Interviewer: This site on a bacterial DUF3368 domain-containing protein poses a chemical problem: covering a hydrophobic helical patch bordered by charged and polar groups.

The target is: MKEPAVTDSSCLIVLERVDQLELLPALFHPLLASPTVRDEFSSQPEWLQVQAPSNTALVNVLRLIMGEGEAEAIALAIERQYLLILDDRKARTWAKRLGIRLIGTAGILVRAKRAGLLGAVRPILEDMEVAGFRMSPQLKQEVLRLAGE

The starting 71-residue minibinder is: MTAKEEIRAILLEGREAVRKLARRSKGNPRQMRIARNRMVMVNLLLEFGPDFEPKEDAASVLRSYLFGDKQ

Structure prediction before any mutation:
């Protein structure tokens, strides 16, 4: 029922701001965060498992071109062969080329609606934009299309 | 030599080392996986190198990754 995943801090922060943080444990188990991602997120829910990636050499190379949290999340997703929740456009480009399966926070809303956890995605997307989450118009339209809205 | 020129030189040297690793690693799945991962990373960094400013430890980090025995 629940797929394992690694999360970034952007997803945790924005879903908390729009009161939808509970979607994560409803959709994903285990859900992993690196220590850096944990530290950027003020809450410490019991369902969020904190694990450091073991391939420190890869993390160090990735830190040359992205933030530490993103580098750790990518390395961890590779080690576990888990789905990676990742929103940063540049980091997503690297992750795709490394062969990682990805989902963005907006895509999580679609998955949640399809699982019967949400009645509508559009109001939550709009709350996310008000809360400072950036998404392209093309992404927003595609998410709404996939949600049947 | 600028920091970007030094980084590019390390990446080109690393790409050659990875090619040699791949050739001598035929029939060894673990070593082939290491070589493939290093090749992906070196080619990505060469492709995006002009778009980033190297951090002061970048040369050391790259040498450790590309030429290290444990990676």
């Amino acid at each position: 029922m629940k797929e394992p995943a690694v999360t970034d801090s952007s997803c945790l922060i924005v879903l908390e701001r729009v009161d939808q943080l509970e979607l994560l444990p409803a959709l994903f188990h285990p859900l992993l965060a690196s220590p850096t991602v944990r530290d950027e997120f003020s809450s410490q829910p019991e369902w969020l498992q904190v694990q450091a990636p073991s391939n420190t050499a890869l993390v160090n190379v990735l830190r040359l071109i992205m933030g530490e949290g993103e580098a750790e999340a990518i390395a961890l997703a590779i080690e576990r062969q888990y789905l990676l929740i990742l929103d940063d456009r540049k980091a997503r480009t690297w992750a795709k080329r490394l062969g990682i399966r990805l989902i963005g926070t907006a895509g999580i809303l679609v998955r949640a609606k399809r699982a019967g956890l949400l009645g509508a995605v559009r109001p939550i997307l709009e709350d996310m934009e008000v809360a400072g989450f950036r998404m392209s118009p093309q992404l927003k339209q595609e998410v709404l299309r996939l949600a049947g809205e | 030599m600028t920091a970007k020129e030094e980084i590019r030189a390390i990446l080109l040297e690393g790409r050659e080392a990875v090619r040699k690793l791949a050739r001598r690693s035929k029939g060894n799945p673990r070593q082939m996986r290491i070589a493939r991962n290093r090749m992906v990373m070196v080619n990505l960094l060469l492709e995006f190198g002009p778009d980033f400013e190297p951090k002061e430890d970048a040369a050391s980090v790259l040498r450790s990754y590309l030429f290290g025995d444990k990676q």

How do they meet?

Designer: Binder helix 2 lies against target Ile65, Trp94, Arg97 and Leu98, while helix 3 covers target Ala57, Val61 and Leu64. Every structure and outcome here is a computer prediction, not a measurement.

Interviewer: Each variant modifies the best design so far, the incumbent. How does changing binder Phe48, which rests on target Trp94, to Ile affect binding?

Designer: It greatly boosts predicted binding, and this becomes the incumbent. Ile48 meets target Ile65 instead, suggesting that a compact, branched side chain fits that aliphatic surface better.

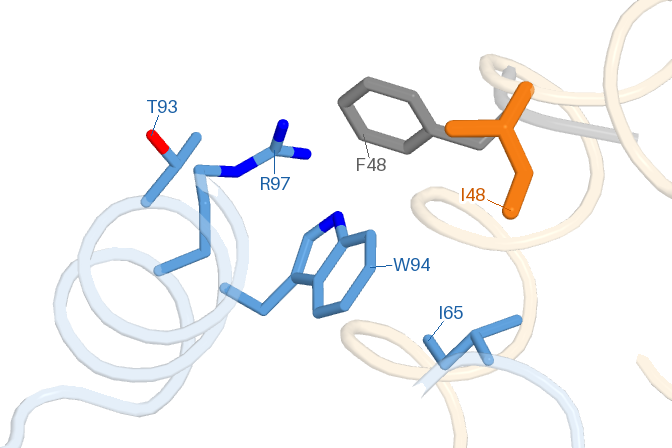
Phe48 to Ile, with the old side chain gray, the new one orange, and target Ile65, Trp94 and Arg97 blue. In every panel, a dashed line is a polar contact in that particular model; a bond that most other predictions lack is treated as absent in the text.

Interviewer: Rate Val40 to Thr, Leu44 to Glu and Ala59 to Asn. Val40 touches target Arg97 and Leu98, Leu44 touches target Trp94 and Arg97, and Ala59 has no steady partner.

Designer: Very harmful, the model predicts. Glu44 forms a salt bridge with target Arg97, but binder Glu47 loses its own, and Ile48 leaves target Ile65. The new charge may simply displace useful interactions.

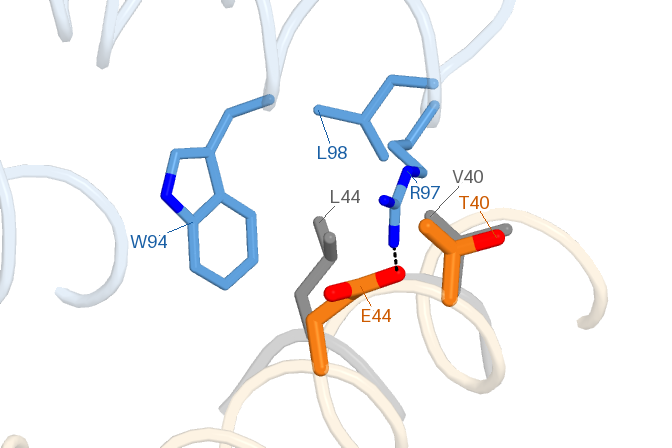
Leu44 to Glu and Val40 to Thr beside target Trp94, Arg97 and Leu98.

Interviewer: Leu62 contacts target Val61 and Leu64, while Tyr65 covers target Ala57, Leu58 and Val61. Is Leu62 to Tyr with Tyr65 to Phe tighter or looser?

Designer: Far looser by prediction. No reliable arrangement emerges, so contacts cannot explain why.

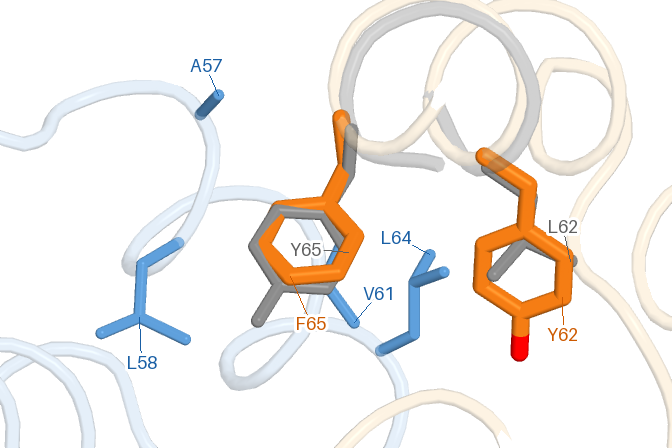
Tyr65 to Phe and Leu62 to Tyr near target Ala57, Leu58, Val61 and Leu64.

Interviewer: What's the verdict on Leu45 to His, Glu47 to Tyr and Ile48 to Leu? Leu45 and Ile48 touch target Ile65, and Glu47 pairs with target Arg97.

Designer: Unfavorable: weaker modelled binding. His45 hydrogen-bonds to target Val61's backbone, Tyr47 meets target Trp94, and Leu48 retains target Ile65. Losing the Arg97 salt bridge or partly burying histidine may outweigh the gains.

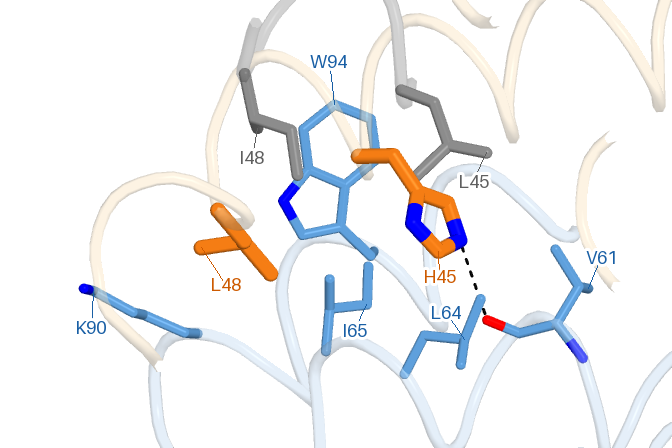
Leu45 to His and Ile48 to Leu among target Val61, Ile65, Lys90 and Trp94.

Interviewer: What does Leu44 to Lys do, where the leucine lies against target Trp94 and Arg97?

Designer: It sharply erodes predicted binding. Lysine keeps the Trp94 contact but probably repels nearby Arg97, and binder Ile48 loses target Ile65.

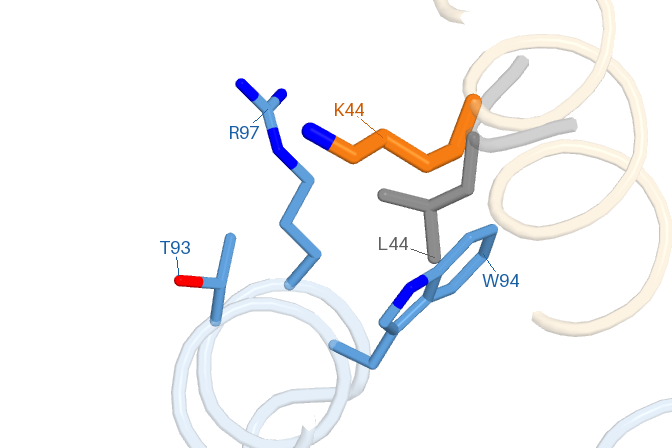
Leu44 to Lys beside target Thr93, Trp94 and Arg97.

Interviewer: Rate Arg36 to Leu. The arginine only grazes target Arg97, Leu98 and Gly99.

Designer: Very harmful, as computed. Leucine makes no lasting contact, and so small a difference in contacts doesn't explain the drop.

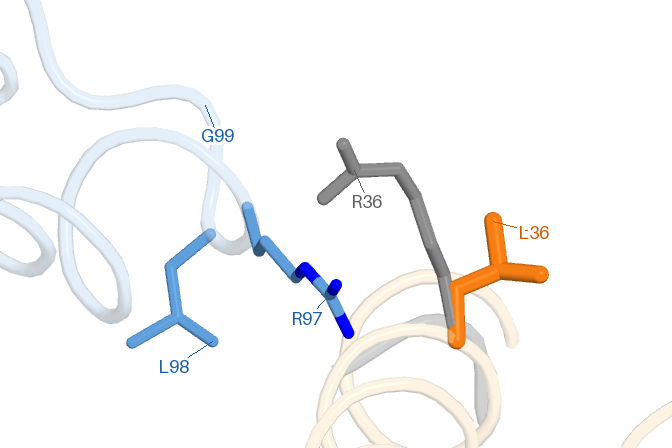
Arg36 to Leu near target Arg97, Leu98 and Gly99.

Interviewer: Take that peripheral Arg36 to Gln, and Leu45, on target Ile65, to Thr. Tighter or looser?

Designer: Much looser in the model, with no dependable placement. Threonine may be too short and polar for Ile65, but either change could be responsible.

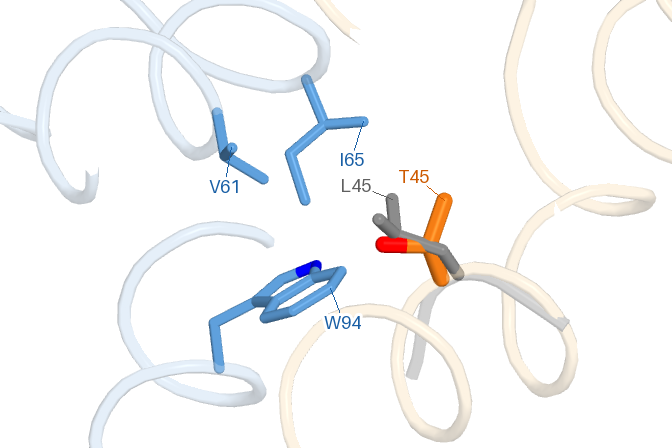
Leu45 to Thr with target Val61, Ile65 and Trp94.

Interviewer: Your verdict on Glu6 to Lys, Ile48 to Phe and Tyr65 to Leu? Glu6 has no steady contact, Ile48 meets target Ile65, and Tyr65 covers target Ala57, Leu58 and Val61.

Designer: Unfavorable: far weaker predicted binding, and an uncertain structure. Undoing the earlier gain at position 48 plausibly contributes.

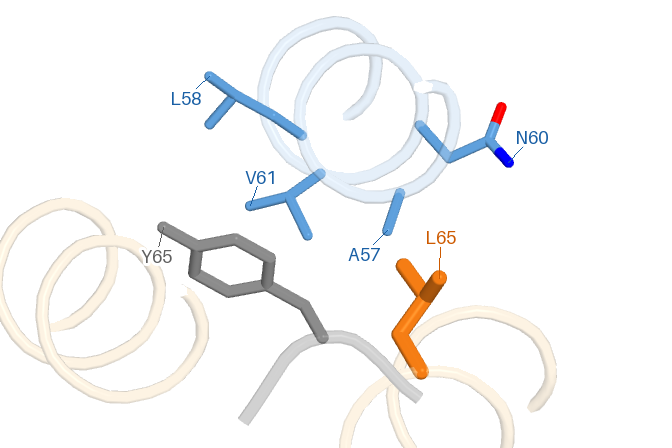
Tyr65 to Leu near target Ala57, Leu58 and Val61.

Interviewer: What do Val40 to Thr, Phe52 to Leu and Leu62 to Met do? The originals touch target Arg97 and Leu98, Leu64 and Ile65, and Val61 and Leu64, respectively.

Designer: They severely erode modelled binding. Thr40 keeps its partners, but Leu52 and Met62 each retain only target Leu64. Thinner hydrophobic coverage is a likely cause.

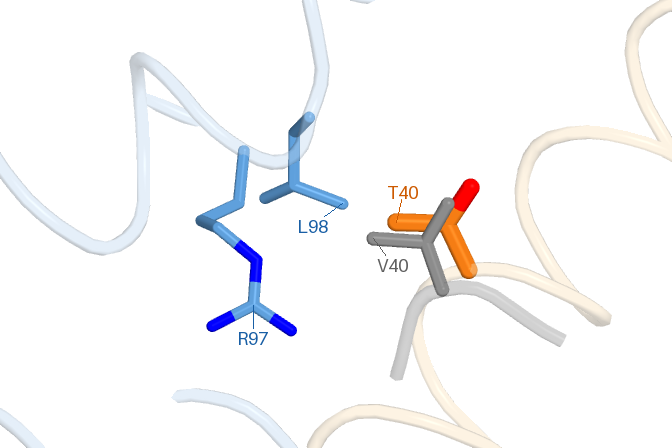
Val40 to Thr beside target Arg97 and Leu98.

Interviewer: Rate Leu44 to Ala, Phe52 to Thr and Tyr65 to Phe. The originals cover the target around Trp94, Leu64 and Ala57, respectively.

Designer: Very harmful, by prediction. Ala44 keeps target Trp94 but loses Arg97, Thr52 has no steady contact, and Phe65 keeps tyrosine's partners. That points toward the two shortened side chains, without isolating either.

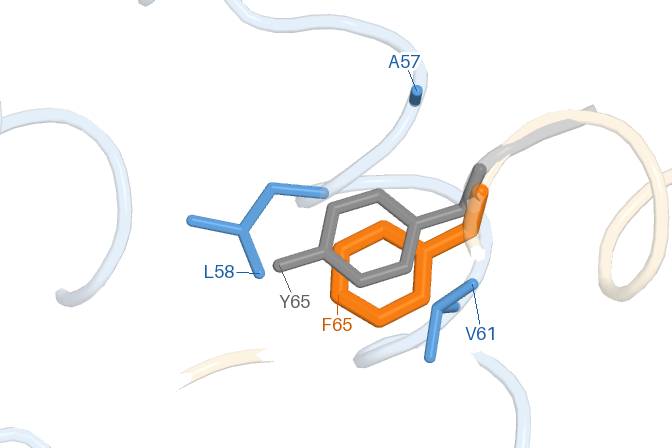
Tyr65 to Phe against target Ala57, Leu58 and Val61.

Interviewer: Is Val40 to Ile with Tyr65 to Gln tighter or looser? Val40 touches target Arg97 and Leu98, and Tyr65 the target's Ala57 patch.

Designer: Expected to be far looser, with no trustworthy bound structure. Glutamine may cover that nonpolar patch poorly, though Ile40 could also matter.

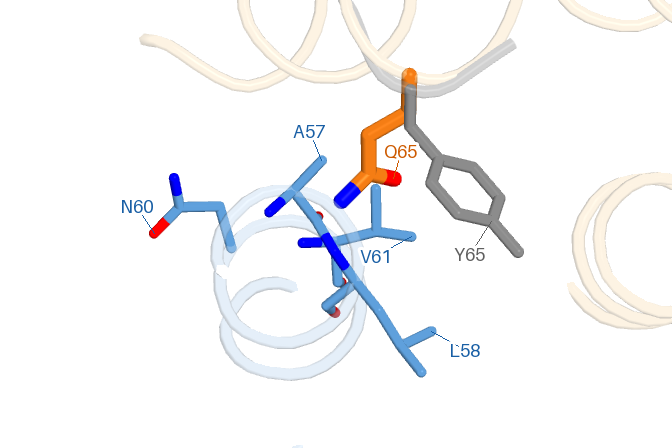
Tyr65 to Gln, overlaid on the earlier design's pose, near target Ala57, Leu58 and Val61.

Interviewer: What's the verdict on Val40 to Ala with binder Val61 to Ile? The first touches target Arg97 and Leu98, the second target Asn60, Val61 and Leu64.

Designer: Favorable: stronger predicted binding, and both changes enter the incumbent. Ala40 keeps target Leu98, which binder Leu44 now also reaches, and Ile61 keeps valine's partners. Binder Met41 gains target Val61, although binder Lys55 loses its hydrogen bond to target Arg63's backbone. The helices may settle more snugly, but neither change can be credited alone.

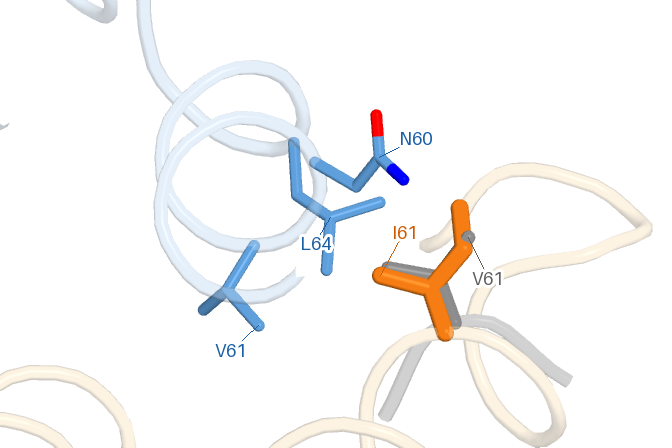
Binder Val61 to Ile against target Asn60, Val61 and Leu64.

Interviewer: What happens with Ile61 to Ser and Tyr65 to Leu? Both originals touch target Val61 and its neighbors.

Designer: Computed binding erodes steeply, leaving no clear docking arrangement. Helix 3 probably loses too much nonpolar surface.

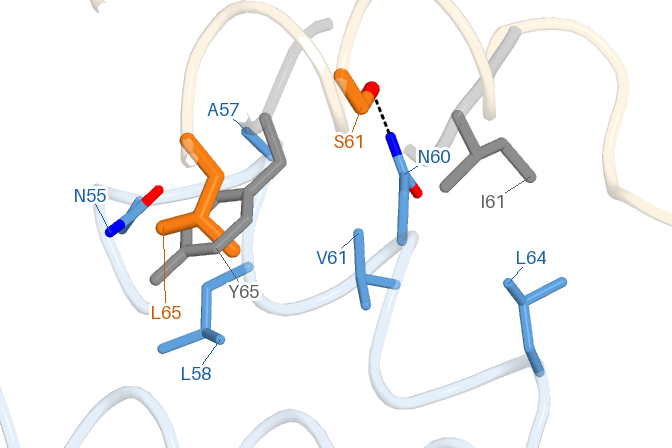
Tyr65 to Leu and Ile61 to Ser near target Ala57, Val61 and Leu64.

Interviewer: Rate Leu44 to Glu alone, with the leucine now touching target Trp94, Arg97 and Leu98.

Designer: Very harmful in the model, which cannot place the binder reliably. A carboxylate is probably costly to bury there.

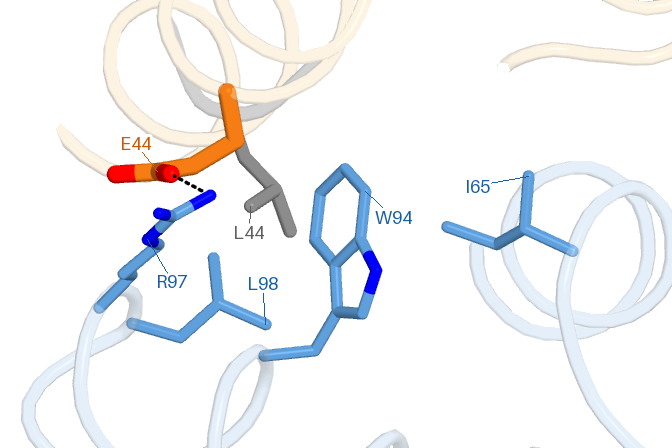
Leu44 to Glu among target Trp94, Arg97 and Leu98.

Interviewer: Ile48 currently touches target Ile65 and Trp94. Is Ile48 to Tyr tighter or looser?

Designer: Far looser, as predicted. Tyrosine touches only Trp94, like the original phenylalanine, and binder Phe52 loses target Leu64. Aromatic rings here seem unable to nestle against Ile65.

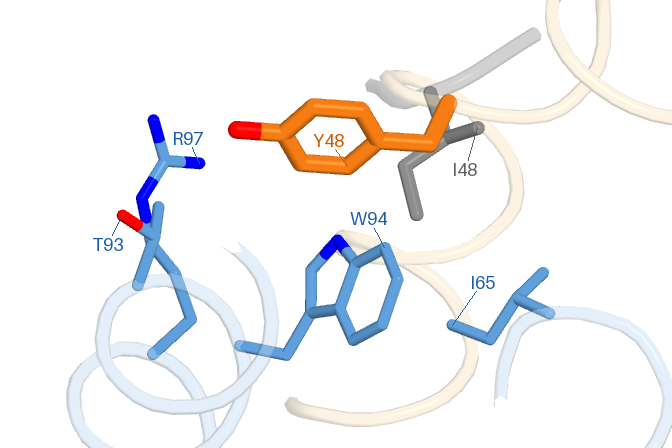
Ile48 to Tyr with target Ile65, Trp94 and Arg97.

Interviewer: Your verdict on Gly49 to Leu, Lys70 to Glu and Gln71 to Asn? Only Gln71 has a steady partner, target Asn55.

Designer: Favorable: stronger modelled binding, making this the incumbent. Asn71 still touches Asn55 and adds a backbone hydrogen bond to it. Replacing glycine might also steady helix 2, but the contributions cannot be separated.

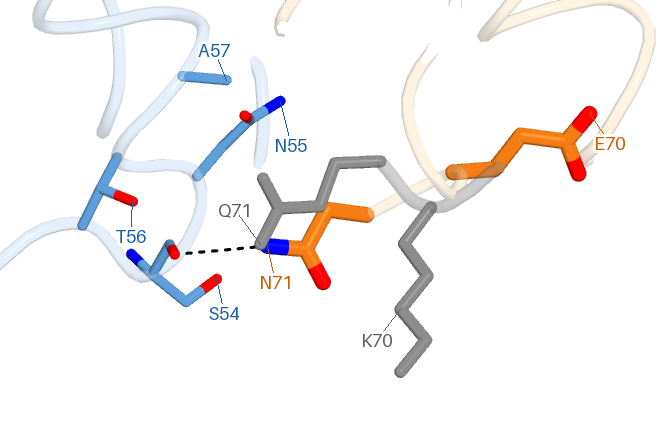
Gln71 to Asn and Lys70 to Glu near target Ser54, Asn55 and Thr56.

Interviewer: In this background Leu44 rests on target Trp94 and Leu98. What does Leu44 to Glu do?

Designer: It greatly erodes predicted binding. Glu44 pairs with target Arg97, but binder Ala40 loses target Leu98, and binder Leu45 and Ile48 both lose target Ile65. The salt bridge apparently cannot repay that lost packing.

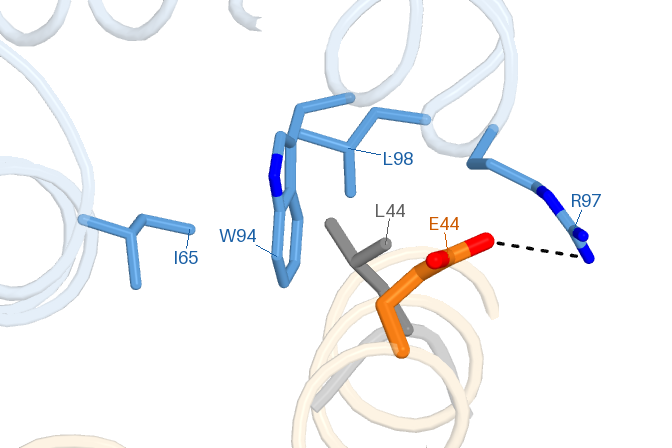
Leu44 to Glu with target Ile65, Trp94, Arg97 and Leu98.

Interviewer: Which design comes out best overall?

Designer: The one carrying Ala40, Ile48, Leu49, Ile61, Glu70 and Asn71, predicted to bind far better than the start. Its sequence is: MTAKEEIRAILLEGREAVRKLARRSKGNPRQMRIARNRMAMVNLLLEILPDFEPKEDAASILRSYLFGDEN

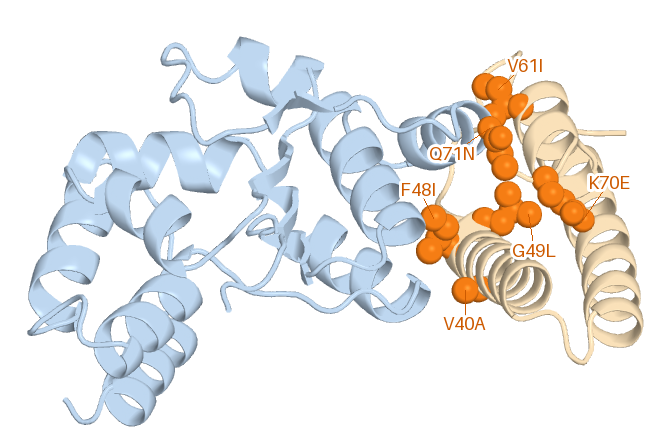
The final complex, with the target pale blue, the binder pale orange, and side chains that differ from the start as orange spheres.

Interviewer: So what does this target want from a binder?

Designer: The predictions favor continuous hydrophobic coverage. On binder helix 2, that means Met41 against target Val61, Leu62 and Leu98, Leu44 against target Trp94 and Leu98, and aliphatic Leu45 and Ile48 against target Ile65, with room for a small Ala40. Binder Phe52, Ile61, Leu62 and Tyr65 extend that cover across the target from Ile65 to Ala57. Polar partners belong at the rim: binder Glu47 with target Arg97, and binder Asn71 with target Asn55.

They disfavor either charge at binder position 44, aromatic rings at 48, and replacing Arg36, whose role is unexplained. Smaller or more polar residues at 45, 52 and 61, and replacements for Tyr65, also fare poorly, though only ever alongside other changes.